Target, a subtilisin inhibitor domain-containing protein from Streptomyces: MRFGSPHVGSGMNEKLETSGNKPYRLDLVCDSTDVRKVTVSLTREASKKEVDVTCAGTARKPPVRINFPAGPPVTMTVAPASGAPLGLVVWELKTLDPTNVQGCADEIVGC

Starting minibinder: QNPFEDSDARHNFRIIIRFEGRERTLRVRAATLMEAMVALHRRLGLTVSDDQDYDPKHRSVTFRLRRDDGSGIMDATATILGDPAN

Predicted structure:
Amino acid sequence: MRFGSPHVGSGMNEKLETSGNKPYRLDLVCDSTDVRKVTVSLTREASKKEVDVTCAGTARKPPVRINFPAGPPVTMTVAPASGAPLGLVVWELKTLDPTNVQGCADEIVGC
Amino acid sequence: QNPFEDSDARHNFRIIIRFEGRERTLRVRAATLMEAMVALHRRLGLTVSDDQDYDPKHRSVTFRLRRDDGSGIMDATATILGDPAN
């Protein structure tokens, strides 16, 4: 399991090692009053997926969830937000039990 | 049950922050570690800056903290109490 909470003004560039033998789940939350949403880019080899995460704060909104199979590393990026806004992007990466996963069909998304 | 899985059960997170030889304990009731990290940021203005390991045997994670301005590095241990809130 890995997790982080980088500042939205700094952005993020993380290389996620996903070479295990179990599928993965990435959960994303944005907490900011200055930024309405962040776009998270996920890249694995030639595949790219962009996901918008609304900055709902600590509200009881569920995280954005992305399930994907094990495989080559996933690069996760968020561009730095201009204007020195305050806010937090929170992420958590964990493995899933294969018996509890349905629809994990593509290289980045689909569990 | 793993407290990091989706659940409507709330957990008691104990976060021990060590900085400059001082120790502070923060207690947060939350459904997930992600909610606890948001609460930590809202209460203290601290962000998680390093990769961490979860130890399921001891129900603990260790991570480092920074202030929003990048000042101060803290070692922090989050101890996760597996009991739902009564």

Every structure and binding outcome here is a computed prediction, and none comes from an experiment.

## Round 1

Let's talk about M34R+D68G. In the binder's first helix, M34 lies against target D27, L28, V29, P63, V90, W91 and E92, while loop residue D68 touches target H7. The pair is predicted to hurt binding badly, and no reliable binding pose emerges. Burying a charge in that largely nonpolar patch is a plausible cause, though neither mutation is tested alone.

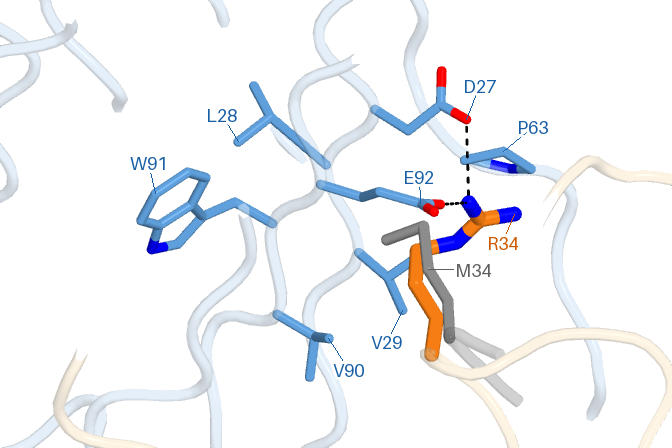
M34R beside target D27, L28, V29, P63, V90, W91 and E92, with the old side chain gray, the new one orange and target residues blue. Each close-up shows one of several predicted models, with close polar atoms joined by dashes; the text follows the consensus of the predictions, so the two can differ.

## Round 2

Binder H41 touches target L88, V48 contacts target F3, G4 and S5, and Q52 hydrogen-bonds to F3's backbone. H41M+V48S+Q52E is likely a major setback for predicted binding. The binder cannot be placed with confidence. V48 pairs backbone to backbone with S5, and serine may support that strand less well, but the three effects cannot be separated.

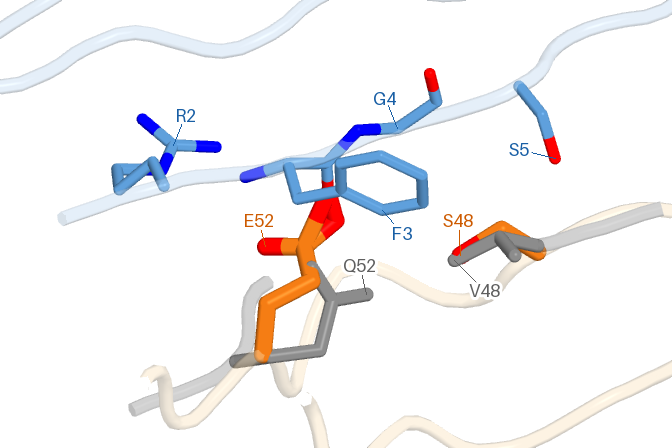
V48S+Q52E with target R2, F3, G4 and S5.

## Round 3

Binder D6 forms salt bridges with target R25 and R65, and helical V38 rests on target D31. With D6W+V38T, the binder is predicted to hold the target far less firmly. Its pose is uncertain. Lost charge pairing, added polarity on the helix, or both could be responsible.

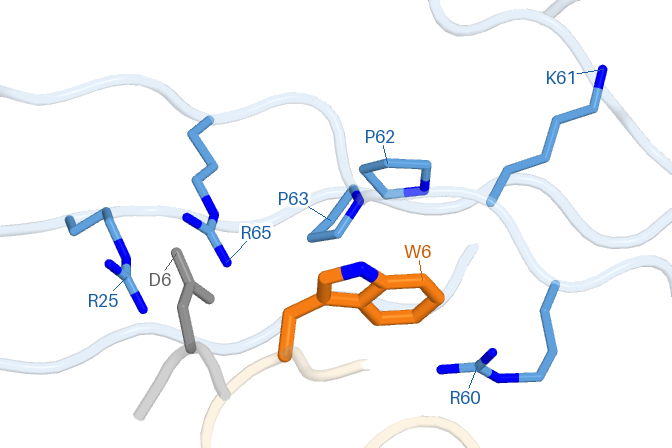
D6W near target R25, R60, K61, P62, P63 and R65.

## Round 4

Binder E5, in a loop, only grazes target R25 and K94. Given E5K, the variant is expected to fall short of the running best, still the starting design. No dependable pose results. Those positive neighbors may repel lysine even without close contact.

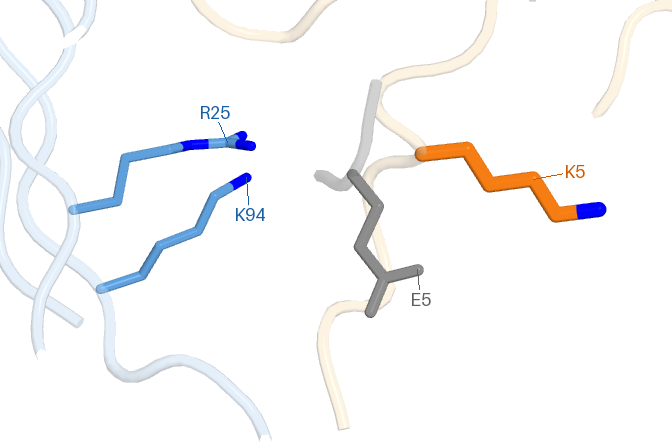
E5K laid onto the earlier design's pose, near target R25 and K94.

## Round 5

Let's talk about V38I+A78M. Binder V38 touches target D31, while strand residue A78 has no lasting contact. The pair is predicted to help binding and becomes the running best. I38 now also reaches target V90, and M78 meets target F3. Binder L33 gains target E92, while binder T47 leaves target L88. Either larger side chain could be improving the nonpolar fit.

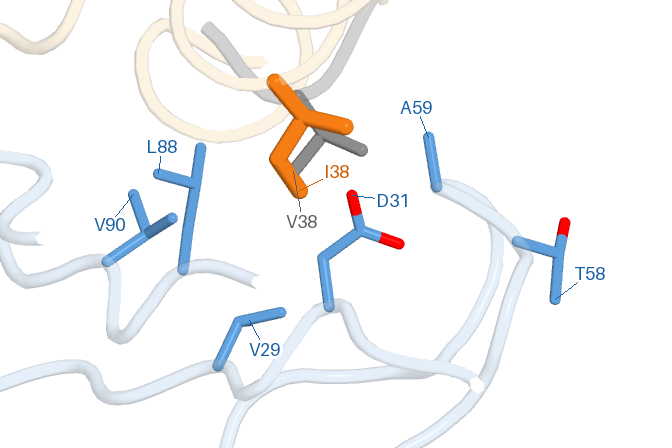
V38I among target V29, D31, L88 and V90.

## Round 6

Binder R42 pairs with target D31 and bonds to target G57's backbone, V48 bonds to target S5, and F63 leans on target F3. R42K+V48E+F63L is likely a large setback for modelled binding. K42 and L63 keep D31 and F3, but the pose shifts. E48 moves to target P6, H7 and S10, and binder M37 loses target G4, S5 and V90. Disrupted strand pairing is a reasonable suspect.

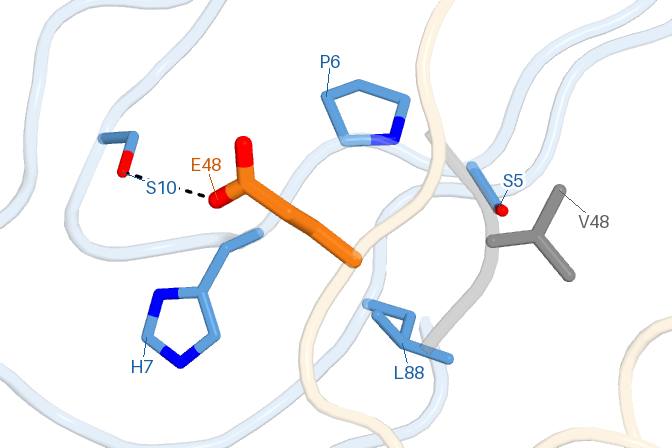
V48E near target S5, P6, H7, S10 and L88, with the old binder laid onto the new pose.

## Round 7

Binder H41 touches target L88. Loop residue D50 forms a salt bridge with target R2 and lies against target W91 and the negatively charged E14. With H41N+D50P, the binder is predicted to hold the target more firmly, and both mutations carry forward. N41 keeps L88, P50 keeps E14 and W91, and binder D68 gains a hydrogen bond to target H7, though binder M78 leaves target F3. Relieving repulsion may outweigh the lost salt bridge, but N41 could also contribute.

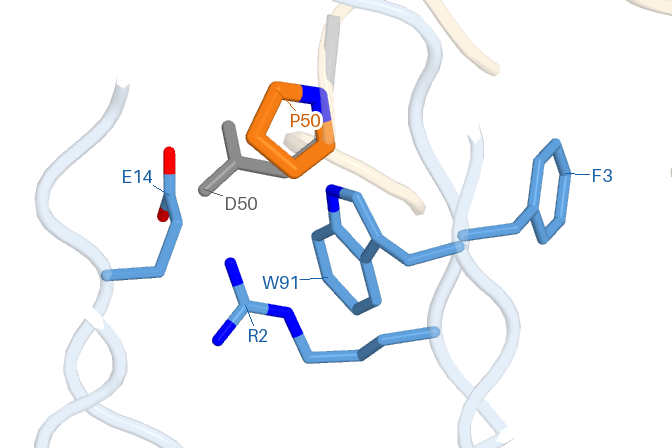
D50P with target R2, F3, E14 and W91.

## Round 8

Binder loop residue S49 just brushes target F3. Given S49G, the variant is expected to surpass the running best in binding, and it takes over. G49 only skims target F3 and G4, so contacts explain little. Glycine may ease the backbone's path between binder V48 and P50.

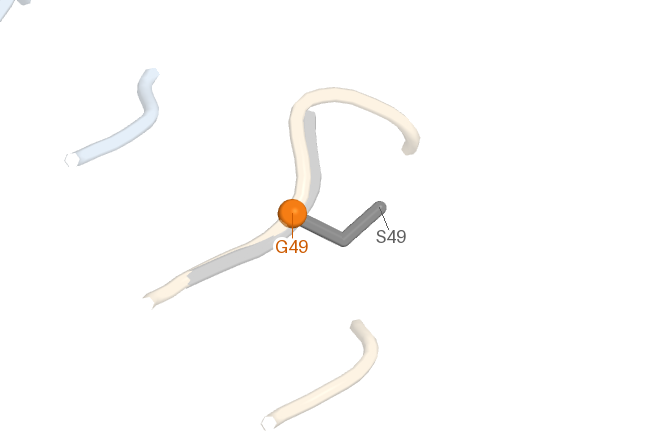
S49G, with no target residue close enough to draw.

## Round 9

Let's talk about V48Q+G49L. Binder V48 rests on target F3 and G4 and pairs with S5, while G49 makes only glancing contact. The change is predicted to hurt binding severely, leaving no trustworthy pose. Losing a strand-favoring valine or a flexible glycine could misalign this segment.

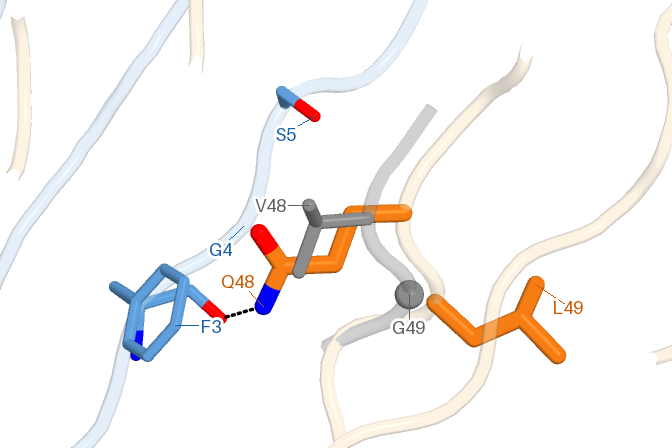
V48Q+G49L beside target F3, G4 and S5.

## Round 10

Binder loop residue Q52 lies against target R2 and F3 and bonds to F3's backbone. Q52N is likely a setback for predicted binding. N52 keeps that bond but loses R2, and binder Y54 loses its hydrogen bond to target M1. The same amide on a shorter arm apparently fits less well.

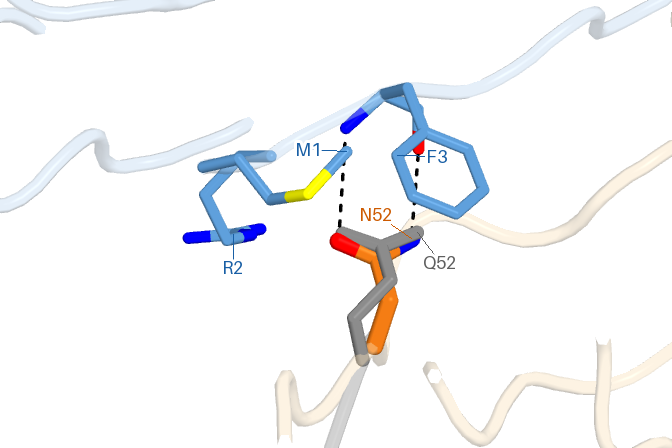
Q52N with target M1, R2 and F3.

## Round 11

Binder M34 fills the patch around target V29 and V90, Q52 holds target R2 and F3, and strand residue V61 touches F3. With M34L+Q52I+V61Q, the modelled grip is far weaker. L34 misses target D27, L28 and E92, I52 has no lasting contact, and Q61 stays on F3. Binder P50 also loses a backbone bond to R2. Leucine's shorter reach and the missing amide at binder position 52 may both matter.

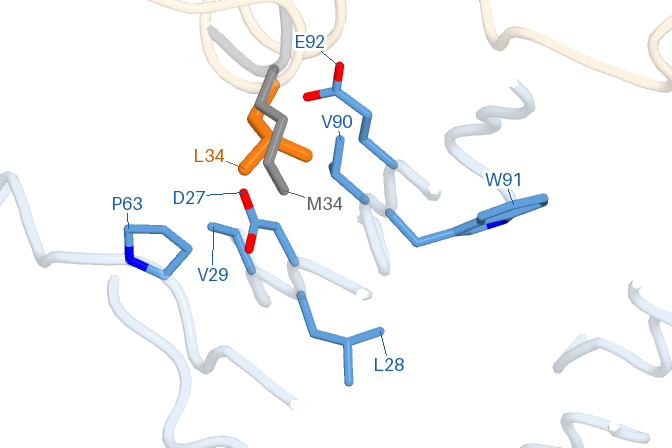
M34L against target D27, L28, V29, P63, V90, W91 and E92.

## Round 12

On the binder's helix, R42 makes a salt bridge with target D31 and a hydrogen bond to target G57. Given R42M, the variant is expected to roughly equal the running best in binding, and R42 stays. M42 makes no lasting contact. The polar bonds may have earned little more than the cost of displacing water.

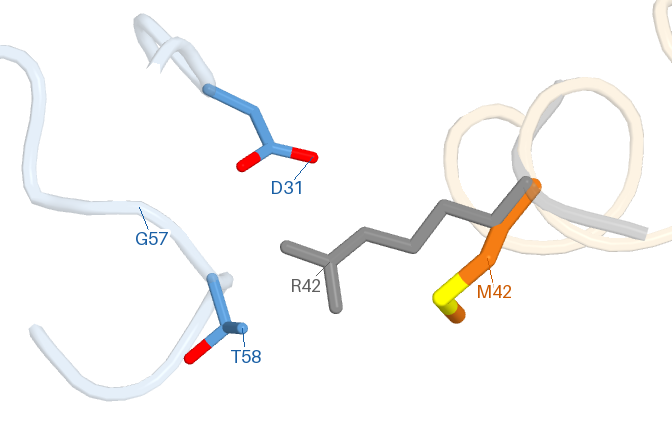
R42M near target D31, G57 and T58.

## Round 13

Let's talk about N41H+Q52S. Binder N41 touches target L88, and Q52 contacts target R2 and F3. The pair is predicted to hurt binding. H41 adds target H7, but S52 loses R2 and moves its hydrogen bond from F3 to target M1, while binder Y54 loses its own bond to M1. Serine may be too short, though histidine could share the blame.

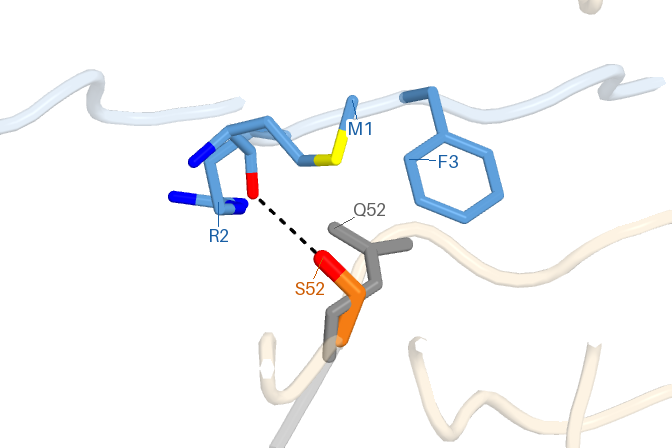
Q52S with target M1, R2 and F3.

## Round 14

Binder N41 sits on target L88, and G49 skims target F3 and G4. N41D+G49S is likely a setback for computed binding. D41 keeps L88 and S49 still brushes F3, so contacts offer little explanation. A charge beside leucine, or the loss of glycine's flexibility, could be the cost.

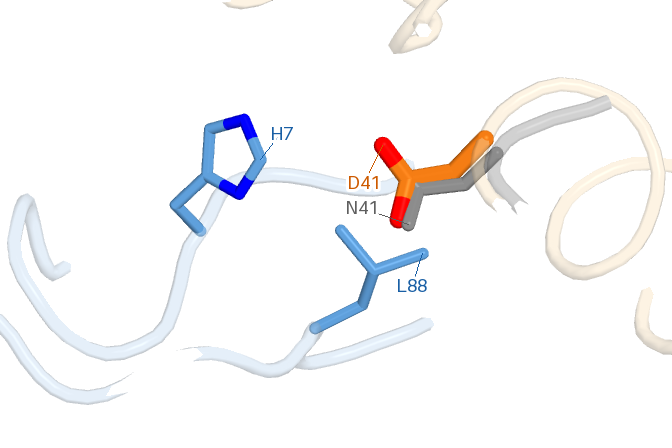
N41D near target H7 and L88.

## Round 15

Binder I38 touches target D31 and V90, N41 touches target L88, and P50 meets target R2, E14 and W91. With I38V+N41H+P50D, which restores three starting residues, the binder is predicted to hold less firmly. V38 loses V90, H41 keeps L88, and D50 swaps a backbone bond to R2 for a salt bridge while again sitting near E14. This fits the readings of rounds 5 and 7 without isolating any one mutation.

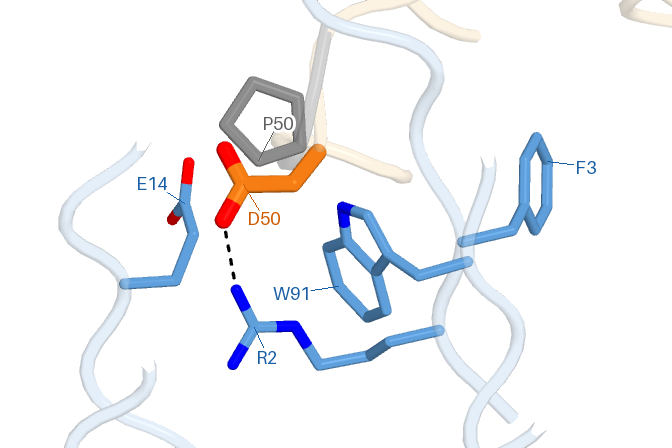
P50D with target R2, F3, E14 and W91.

## Round 16

Binder I38 lies against target D31 and V90. Given I38N, the variant is expected to fall far short of the running best in binding. No convincing pose remains. Asparagine is similar in size but polar and less suited to helices, suggesting that this site needs a nonpolar side chain.

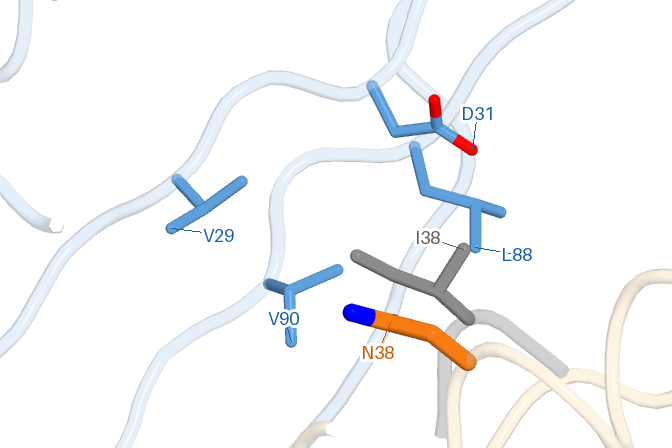
I38N laid onto the earlier design's pose, near target V29, D31, L88 and V90.

## Round 17

Let's talk about V48E alone. Binder V48 covers target F3 and G4 and pairs with S5. The mutation is predicted to hurt binding greatly, and the pose becomes uncertain. Glutamate probably suits both the strand and its nonpolar packing poorly, which strengthens the suspicion from round 6. Even backbone bonds can depend on the side chain.

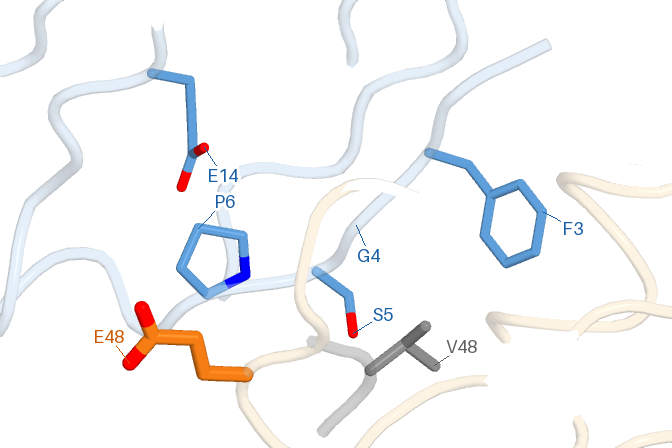
V48E laid onto the earlier design's pose, near target F3, G4, S5, P6 and E14.

## Round 18

Binder Q52 touches target R2 and bonds to target F3's backbone. Q52Y is likely a major setback for predicted binding. Y52 touches target M1, R2 and F3, but bonds to M1 instead, and binder Y54 loses M1 entirely. The ring seems to gain contact at its neighbor's expense.

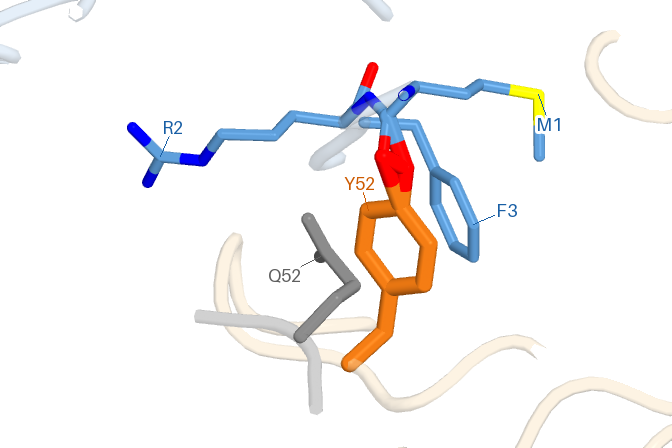
Q52Y with target M1, R2 and F3.

## Round 19

Binder H11 and I80, in strands, and I73, in a loop, make no lasting contact with the target. With H11K+I73T+I80F, the binder is predicted to hold the target more firmly and becomes the running best. The new residues make no lasting contact either. Binder D6 gains a salt bridge with target K94 but nears the acidic D27 and E92 there, and binder M34 loses E92. These contacts do not explain the gain, which may act through the binder's fold.

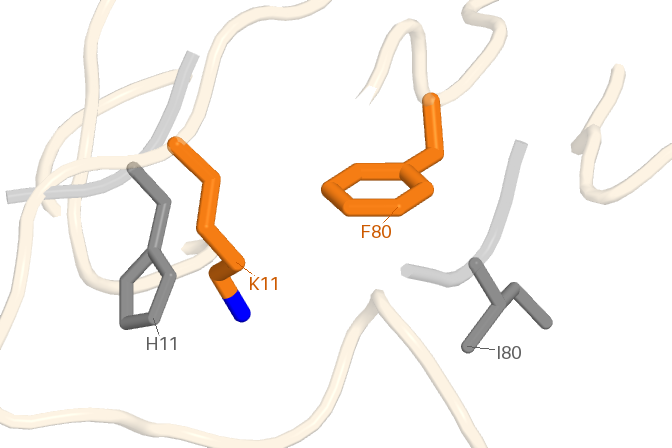
H11K+I80F, with no target residue close enough to draw.

## The final design

The overall best carries H11K+V38I+H41N+S49G+D50P+I73T+A78M+I80F. Its interface is confidently modelled, and it is predicted to bind far better than the start.

Final sequence: QNPFEDSDARKNFRIIIRFEGRERTLRVRAATLMEAMIALNRRLGLTVGPDQDYDPKHRSVTFRLRRDDGSGTMDATMTFLGDPAN

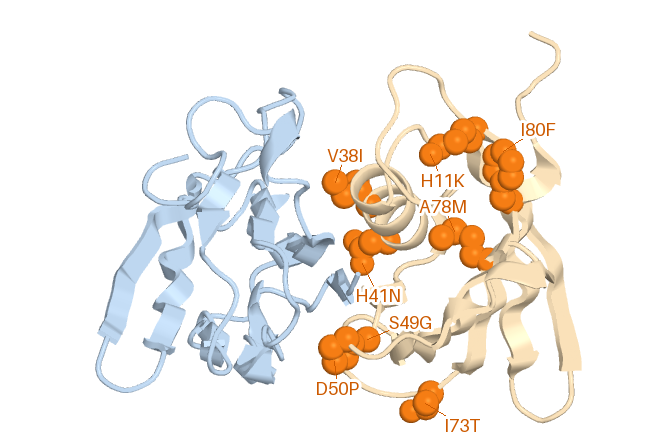
The final complex, with the target pale blue, the binder pale orange and side chains that differ from the start as orange spheres.

The predictions favor a nonpolar helix face against the target's strands around V29 and V90, with methionine at binder position 34, isoleucine at 38 and M37 alongside. Binder L33, M37, V61 and F63 surround target F3. Along the target's first few residues, the predictions favor valine at binder position 48 for pairing with target S5, and glutamine at 52, which reaches target R2 and F3 while leaving binder Y54 on target M1. They also favor glycine at binder position 49 and, as a pair, N41 and P50, while the salt bridge from binder R42 appears dispensable.

They argue against a polar residue at binder position 38 or 48, a shorter or bulkier one at 52, and lysine at 5. Replacing binder M34 also looks risky, though that evidence comes only from combined mutations.